The binder covered a stretch of β-sheet and the adjoining loops on a lipocalin-like domain-containing protein from Lacihabitans, a surface that mixes hydrophobic side chains with charges of both signs. All structures and binding outcomes here were computed, and none was measured in an assay.

Target sequence: MRLIGSYIFLLFQIASCNSNSDDMVYSKRDTILGKWQLFETCISPGNACVLRKVKDGVIIEFKANGEYLVSNSNKGDGAFECGGKYEVFEIQTNPSQQAIEFRPSCNKALWTHRLVFNENNTININPLCIEECRYTFKPVD

Starting minibinder, 81 residues, the initial running best: QNERLFASLNVDKAKGIVEILMRFPKDKKLLEEFLRELRKVVGEVEVNERERYVNIFMSNVSREKFRELSKIIIKYLKKLQ

The two are predicted to dock like this:
């Protein structure tokens, strides 16, 4: 039995690494827990939404104890101005849909967002807005 | 606070369908009137009660039905002012 074959496999892994920023395939997460960073928005002016890349977007960490933390936030970021408590719940429809309620600790506001786990292992946390809006987050560590 | 009507739309342009999630205040009479009007257009409306508001969800809504729903939604936006 020879170990030479193992070294060849390692070389192929190096050659396949060609990273363009937000075009990478992300590791699958089956849960909202952990850190997520906003990297893309699509906001509708009344027809098709306008896609924008977000540099240094807000980072949200969801903890198992029902708390969330935020960093890179801006004043007036609604649910993401500060951390607080969150709750994920299902709306019983056909098919069922997930929503998330935020209770920031810095004020008495209460926010409800749509929660969608996407095929590319990103998530949408979409606020309730009068026009269509999508806020897409990538997993980070 | 949390007594205003808000709506979020999710549009599948390829299938020509819309999903609608709304937040509606806990006003029993007005809510029942609103739900009655919505059900006339789409039949099935999901309601999820929260502490200070009610979530109202409609899925698989055609563009034509969405136009009718929009009139109802605007009507109740005006009533809630």
């Amino acid at each position: 039995m020879r170990l030479i074959g193992s070294y060849i496999f390692l070389l192929f892994q190096i050659a396949s690494c060609n990273s363009n920023s937000d075009d990478m395939v992300y590791s699958k997460r089956d849960t909202i827990l952990g850190k997520w960073q906003l990297f893309e928005t699509c906001i509708s002016p009344g027809n098709a939404c306008v896609l924008r890349k977000v540099k240094d977007g807000v980072i949200i960490e969801f903890k198992a104890n029902g708390e969330y933390l935020v960093s890179n936030s801006n004043k007036g970021d609604g649910a993401f101005e500060c951390g607080g408590k969150y709750e994920v719940f299902e709306i019983q429809t056909n098919p069922s849909q997930q929503a998330i309620e935020f209770r920031p600790s810095c004020n008495k506001a209460l926010w409800t967002h749509r929660l969608v786990f996407n095929e590319n292992n990103t998530i949408n946390i979409n606020p309730l807005c009068i026009e269509e809006c999508r806020y897409t987050f990538k997993p980070v560590d | 606070q949390n007594e205003r009507l808000f709506a979020s739309l999710n549009v599948d342009k390829a299938k020509g369908i819309v999903e609608i999630l709304m937040r509606f205040p806990k006003d029993k009479k007005l809510l029942e009137e609103f739900l009655r009007e919505l059900r006339k257009v789409v039949g099935e409306v999901e309601v999820n009660e929260r502490e200070r508001y009610v979530n109202i969800f409609m899925s698989n809504v055609s563009r034509e039905k969405f136009r009718e729903l929009s009139k109802i939604i605007i009507k109740y936006l005006k009533k809630l002012q």

Applied to the starting design, L21I was predicted to disfavor binding. Binder Leu21, on strand 2, had rested against target Ile91, Arg114 and Leu128, and with isoleucine the complex had no reliable pose. Branching nearer the backbone may have fitted this spot poorly.

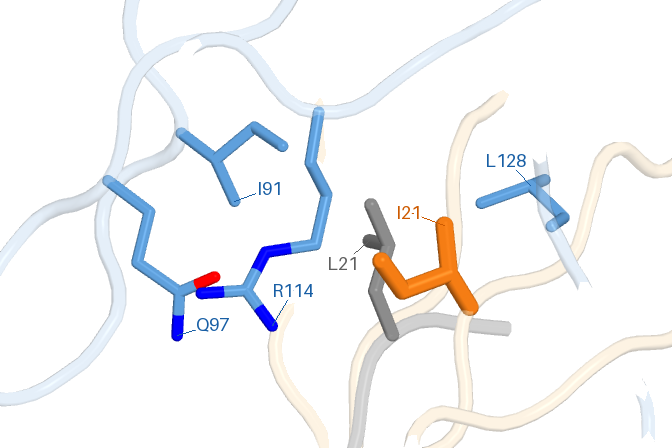
L21I beside target Ile91, Arg114 and Leu128, with the old side chain gray, the new one orange and target residues blue. These views use one predicted model apiece and draw its polar contacts as dashes; a bond that most other predictions lack is treated as absent in the text.

S59K made the binder less sticky toward the target in the model. The binder's loop residue Ser59 had no consistent contact to lose, and the lysine variant could not be placed confidently, so the contacts left the decline unexplained.

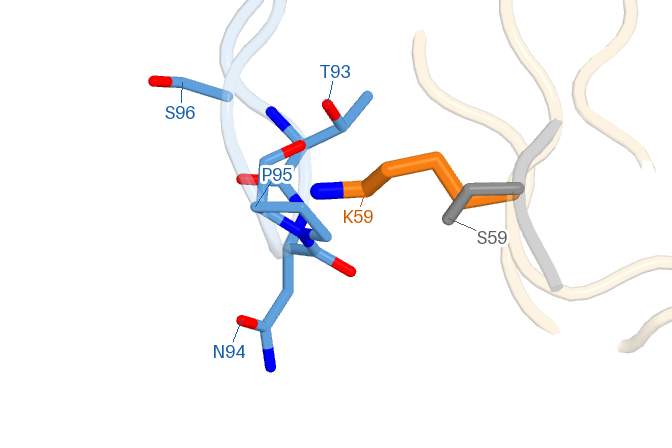
S59K, laid onto the earlier pose, near target Thr93, Asn94, Pro95 and Ser96.

For E46R+R50E, the predicted call was worse. Binder Glu46, on strand 3, had touched target Gln92, while binder Arg50, in a loop, formed salt bridges with target Glu87 and Glu101 and lay against Phe89. No dependable pose remained. A glutamate facing those acids would be expected to repel them, although neither change was tested alone.

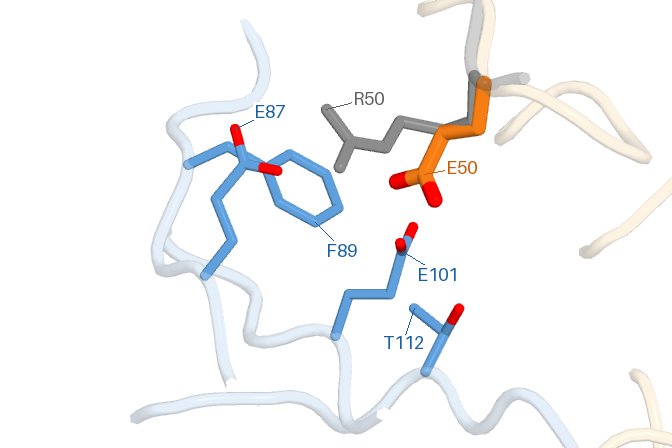
R50E, laid onto the earlier pose, with target Glu87, Phe89, Glu101 and Thr112.

E46F was modeled next, and it appeared to enhance binding greatly. Like the glutamate, binder Phe46 packed against target Gln92. The ring probably offered a broader surface without the cost of partly burying a charge. This became the running best.

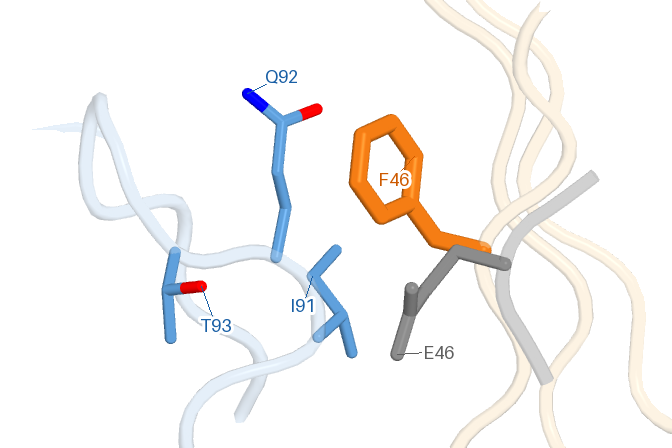
E46F with target Ile91, Gln92 and Thr93.

L9I+Y53R probably gave a much worse binder, according to the prediction. Binder Leu9, on strand 1, had made a backbone hydrogen bond with target Cys129 and touched Ile130. The binder's loop residue Tyr53 had hydrogen-bonded to target Glu101 and Thr112 and leaned on Leu110. The variant's placement was uncertain, and the effects of its changes could not be separated.

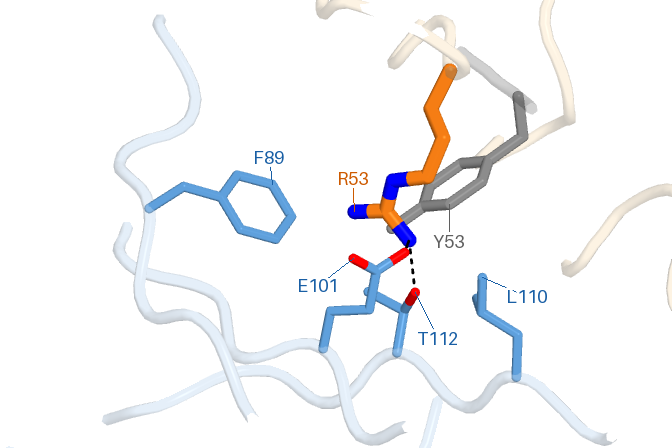
Y53R among target Phe89, Glu101, Leu110 and Thr112.

Applied to the running best, S59E strongly disfavored predicted binding. Binder Ser59 by then hydrogen-bonded to target Gln92, and so did the glutamate. Binder Asn48 and Phe57 even gained contact with target Ile91 and Arg114, respectively, so the contacts did not account for the drop.

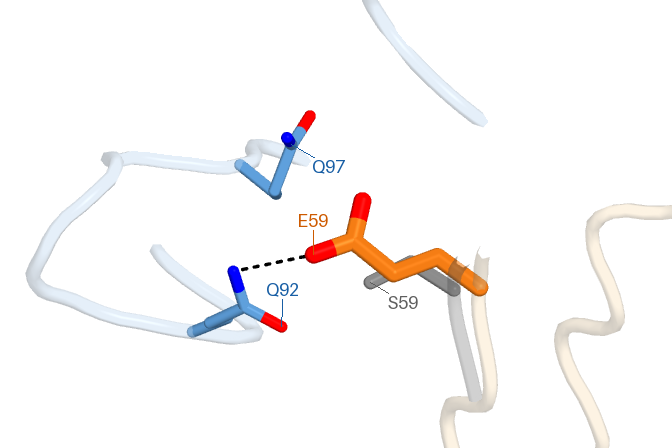
S59E with target Gln92 and Gln97.

N48Q rendered the modeled binder far less sticky. Binder Asn48, on strand 3, had sat against target Phe89 and hydrogen-bonded to the backbone of Glu90. Glutamine, which left the pose unsettled, carries the same amide farther out and may have been too long for the space.

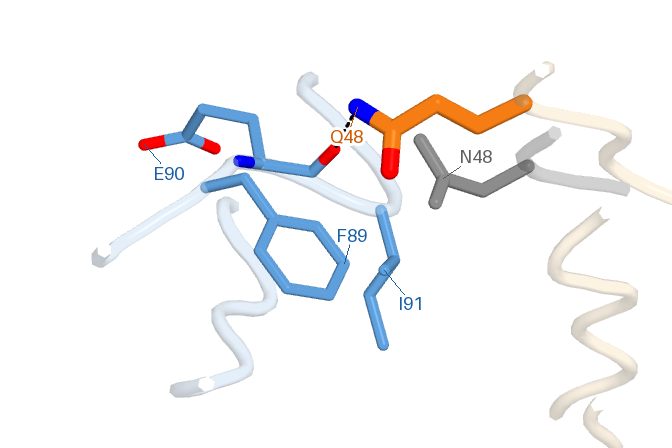
N48Q with target Phe89, Glu90 and Ile91.

The computed call on F57L was much worse. Binder Phe57, on strand 4, had spanned target Ile91, Gln92 and Gln97, and no convincing pose emerged with leucine. A smaller aliphatic side chain presumably could not cover what the flat ring had.

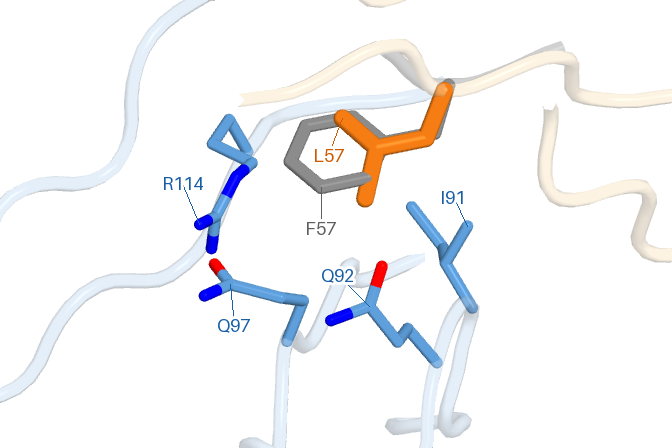
F57L with target Ile91, Gln92, Gln97 and Arg114.

When S70K was modeled, it appeared to enhance binding. Neither residue at this position on binder helix 2 touched the target consistently. The pose shifted, however, and binder Ala7 gained a backbone hydrogen bond with target Cys129, while binder Ser8 gained a hydrogen bond to the backbone of target Pro127. The benefit was probably indirect, and the change was carried forward.

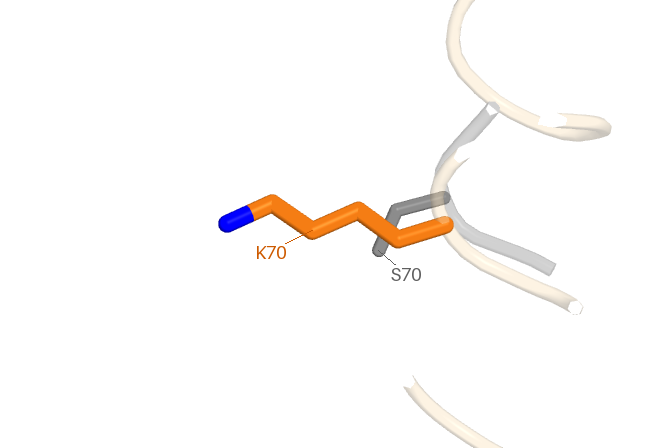
S70K, with no target residue close enough to be drawn.

E19Y was predicted to make a much poorer binder. On strand 2, binder Glu19 had formed a salt bridge with target Arg114, which tyrosine merely lay against. The pose moved, separating binder Leu21 from target Leu128 and breaking binder Asn48's bond to the target Glu90 backbone. New contacts with target His113, Asn126 and Ile130 apparently did not compensate.

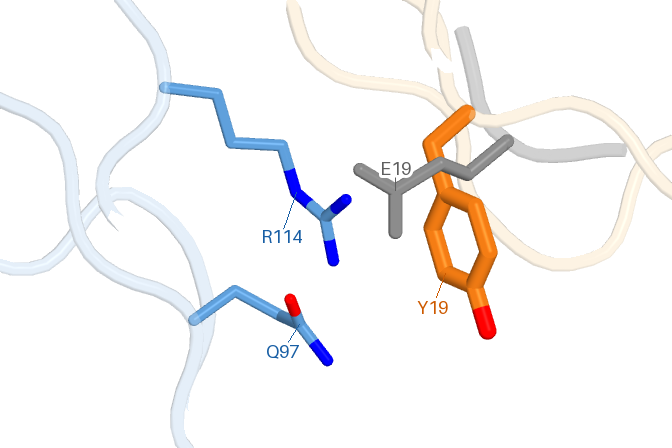
E19Y with target Gln97 and Arg114.

On the running best, L9F+Y53L heavily disfavored binding in the model. Binder Leu9 had touched target Glu131, and binder Tyr53 had engaged target Glu101, Leu110 and Thr112. The variant lacked a trustworthy pose. Leucine cannot make the tyrosine's side-chain hydrogen bonds, but the bulkier residue at position 9 may also have mattered.

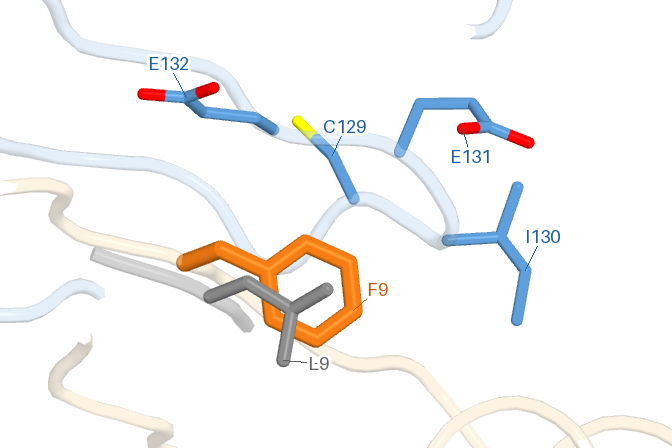
L9F with target Cys129, Ile130, Glu131 and Glu132.

A7V left the binder far less sticky by prediction. Binder Ala7, on strand 1, had paired its backbone with target Cys129, whereas valine only grazed target Leu128, Cys129 and Ile130. Binder Ser8 also lost its bond to target Pro127. The extra bulk probably held the backbones apart.

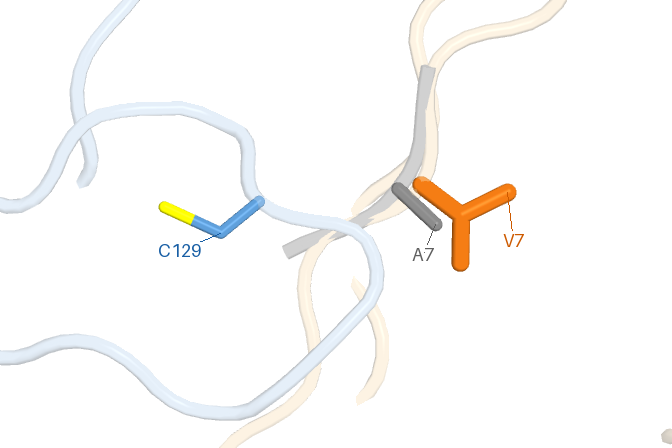
A7V with target Cys129.

For F6K+F46E, the predicted call was much worse. Binder Phe6, on strand 1, had rested on target Leu128, which lysine hardly reached, while binder Glu46 still touched target Gln92. The pose shifted, and strand 1 lost its bonds to the target Pro127 and Cys129 backbones. Undoing E46F probably contributed, leaving the share of F6K unknown.

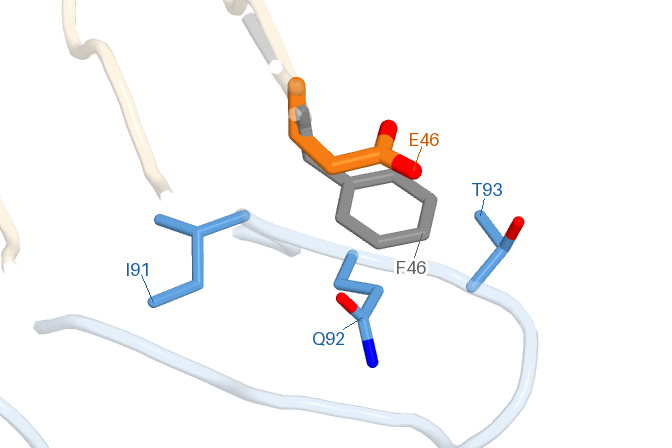
F46E with target Ile91, Gln92 and Thr93.

L9I was modeled alone and appeared to leave binding about the same. Binder Leu9 had packed against target Glu131, and isoleucine only brushed the target from Cys129 to Cys133. This tolerance pointed to Y53R as the likelier problem in L9I+Y53R, although the background had since changed. Leu9 stayed.

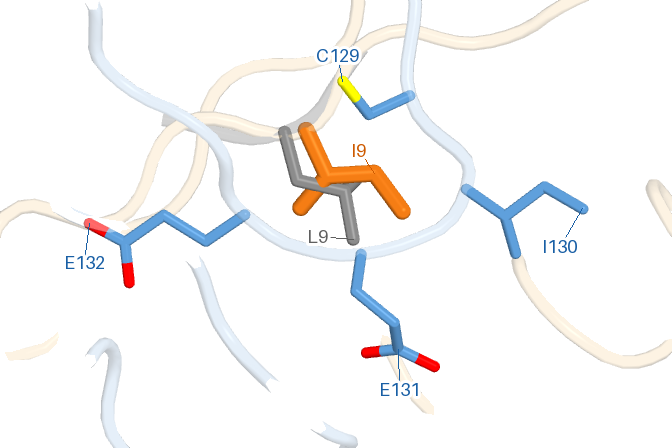
L9I with target Cys129, Ile130, Glu131 and Glu132.

V11I+N48V probably gave a better binder, going by the model. Binder Ile11, on strand 1, kept the valine's contact with target Glu132. Binder Val48 gave up the hydrogen bond to target Glu90 but packed against Ile91 as well as Phe89, and binder Arg52 gained a bond to the target Lys108 backbone. A compact, strand-favoring valine plausibly suited that hydrophobic patch, though neither change was isolated. Both joined the running best.

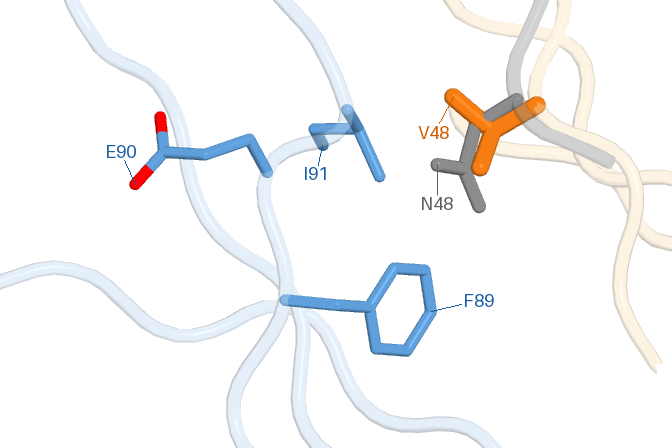
N48V with target Phe89, Glu90 and Ile91.

Applied to this running best, S59E disfavored predicted binding. The glutamate kept binder Ser59's hydrogen bond to target Gln92 and added another to Gln97, but binder Arg52 lost its bond to target Lys108. With lysine and glutamate both faring worse, the position seemed to prefer a small, neutral residue.

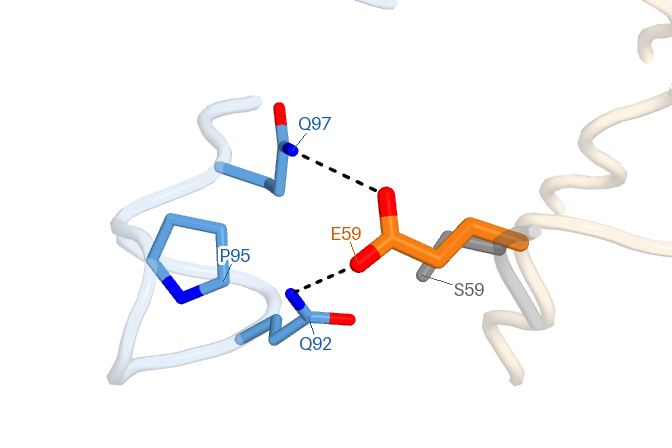
S59E with target Gln92, Pro95 and Gln97.

F6E+R23L made the binder less sticky in the prediction. Binder Glu6 scarcely met target Leu128. Binder Arg23, on strand 2, had hydrogen-bonded to target Thr112 and the Leu110 backbone, whereas leucine only packed against target Thr112 and Leu128. The pose moved, and binder Arg52 let go of target Lys108. Either change could have been responsible.

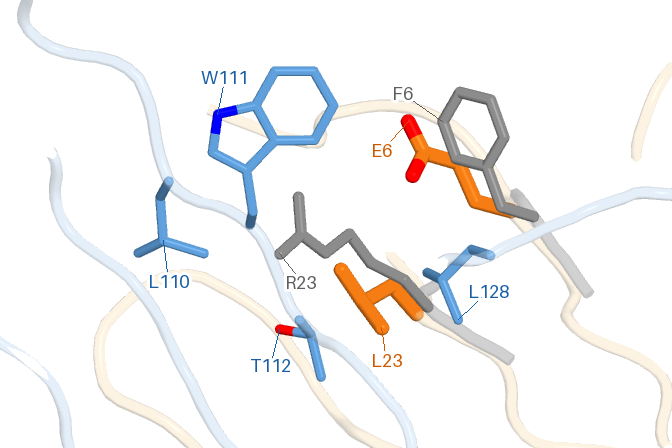
R23L+F6E with target Leu110, Trp111, Thr112 and Leu128.

For L9I on this background, the computed call was no real difference. Both side chains lay against target Glu131 and Glu132, suggesting that their branching mattered little here. The binder kept Leu9.

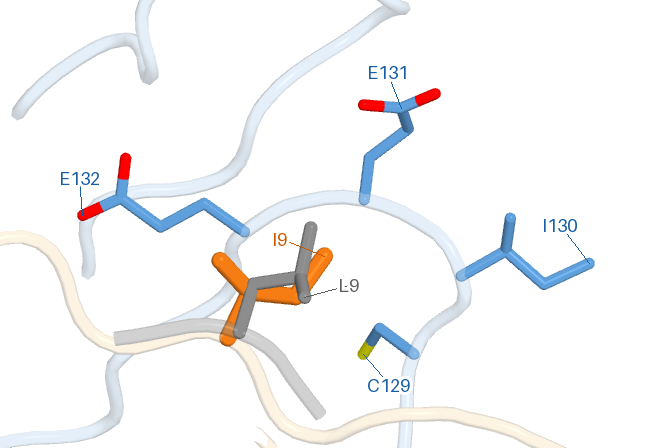
L9I with target Cys129, Ile130, Glu131 and Glu132.

E19K, when modeled, appeared to impair binding severely. It replaced binder Glu19's salt bridge to target Arg114 with a like charge, and no credible pose was found. Together with E19Y, this suggested that the position needed its negative charge.

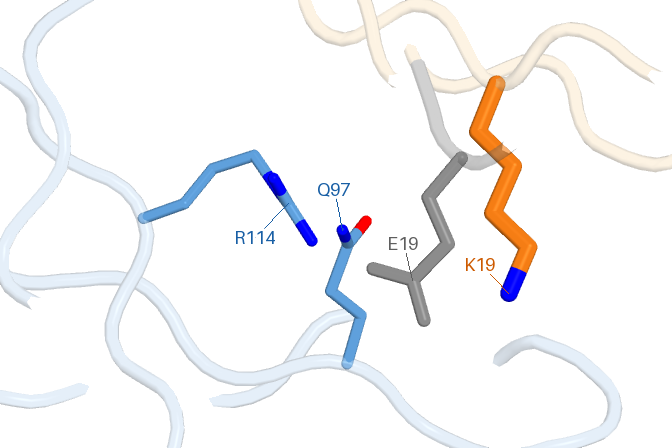
E19K with target Gln97 and Arg114.

The best design overall carried V11I+E46F+N48V+S70K. It was predicted to bind far better than the starting design, with a confidently modeled interface.

Final sequence: QNERLFASLNIDKAKGIVEILMRFPKDKKLLEEFLRELRKVVGEVFVVERERYVNIFMSNVSREKFRELKKIIIKYLKKLQ

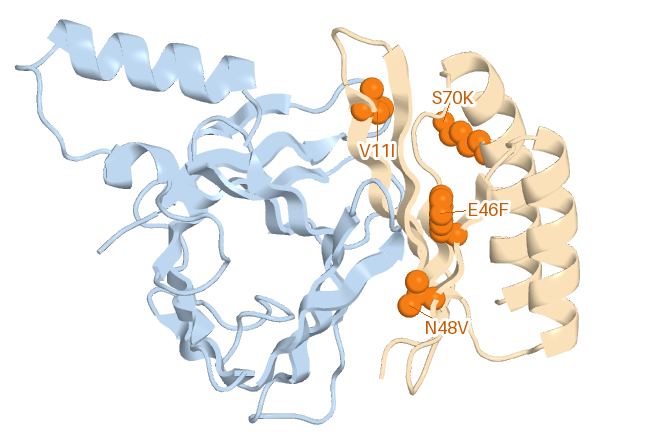
The whole final complex, with the target pale blue, the binder pale orange and side chains that differ from the start as orange spheres.

The predictions favored hydrophobic cover over target Phe89, Ile91, Gln92 and Leu128. The binder supplied it with aromatic rings at 46 and 57 and leucine at 21, and, on less direct evidence, Phe6 and a compact Val48. Along the target's Pro127–Cys129 backbone, they favored a small residue at binder position 7, with Ser8 hydrogen-bonding beside it. Binder position 9 accepted leucine or isoleucine, and Lys70 seemed to help from outside the interface.

Among polar contacts, the clearest predicted preference was an acid at binder position 19, facing target Arg114. The models also favored keeping binder Arg50 against target Glu87 and Glu101, and binder Arg23 and Tyr53 hydrogen-bonded around target Thr112, although these were only changed in pairs. They disfavored β-branching at binder positions 7 and 21, a longer amide at 48, a smaller side chain at 57, long charged residues at 59, and removing or reversing the charge at 19.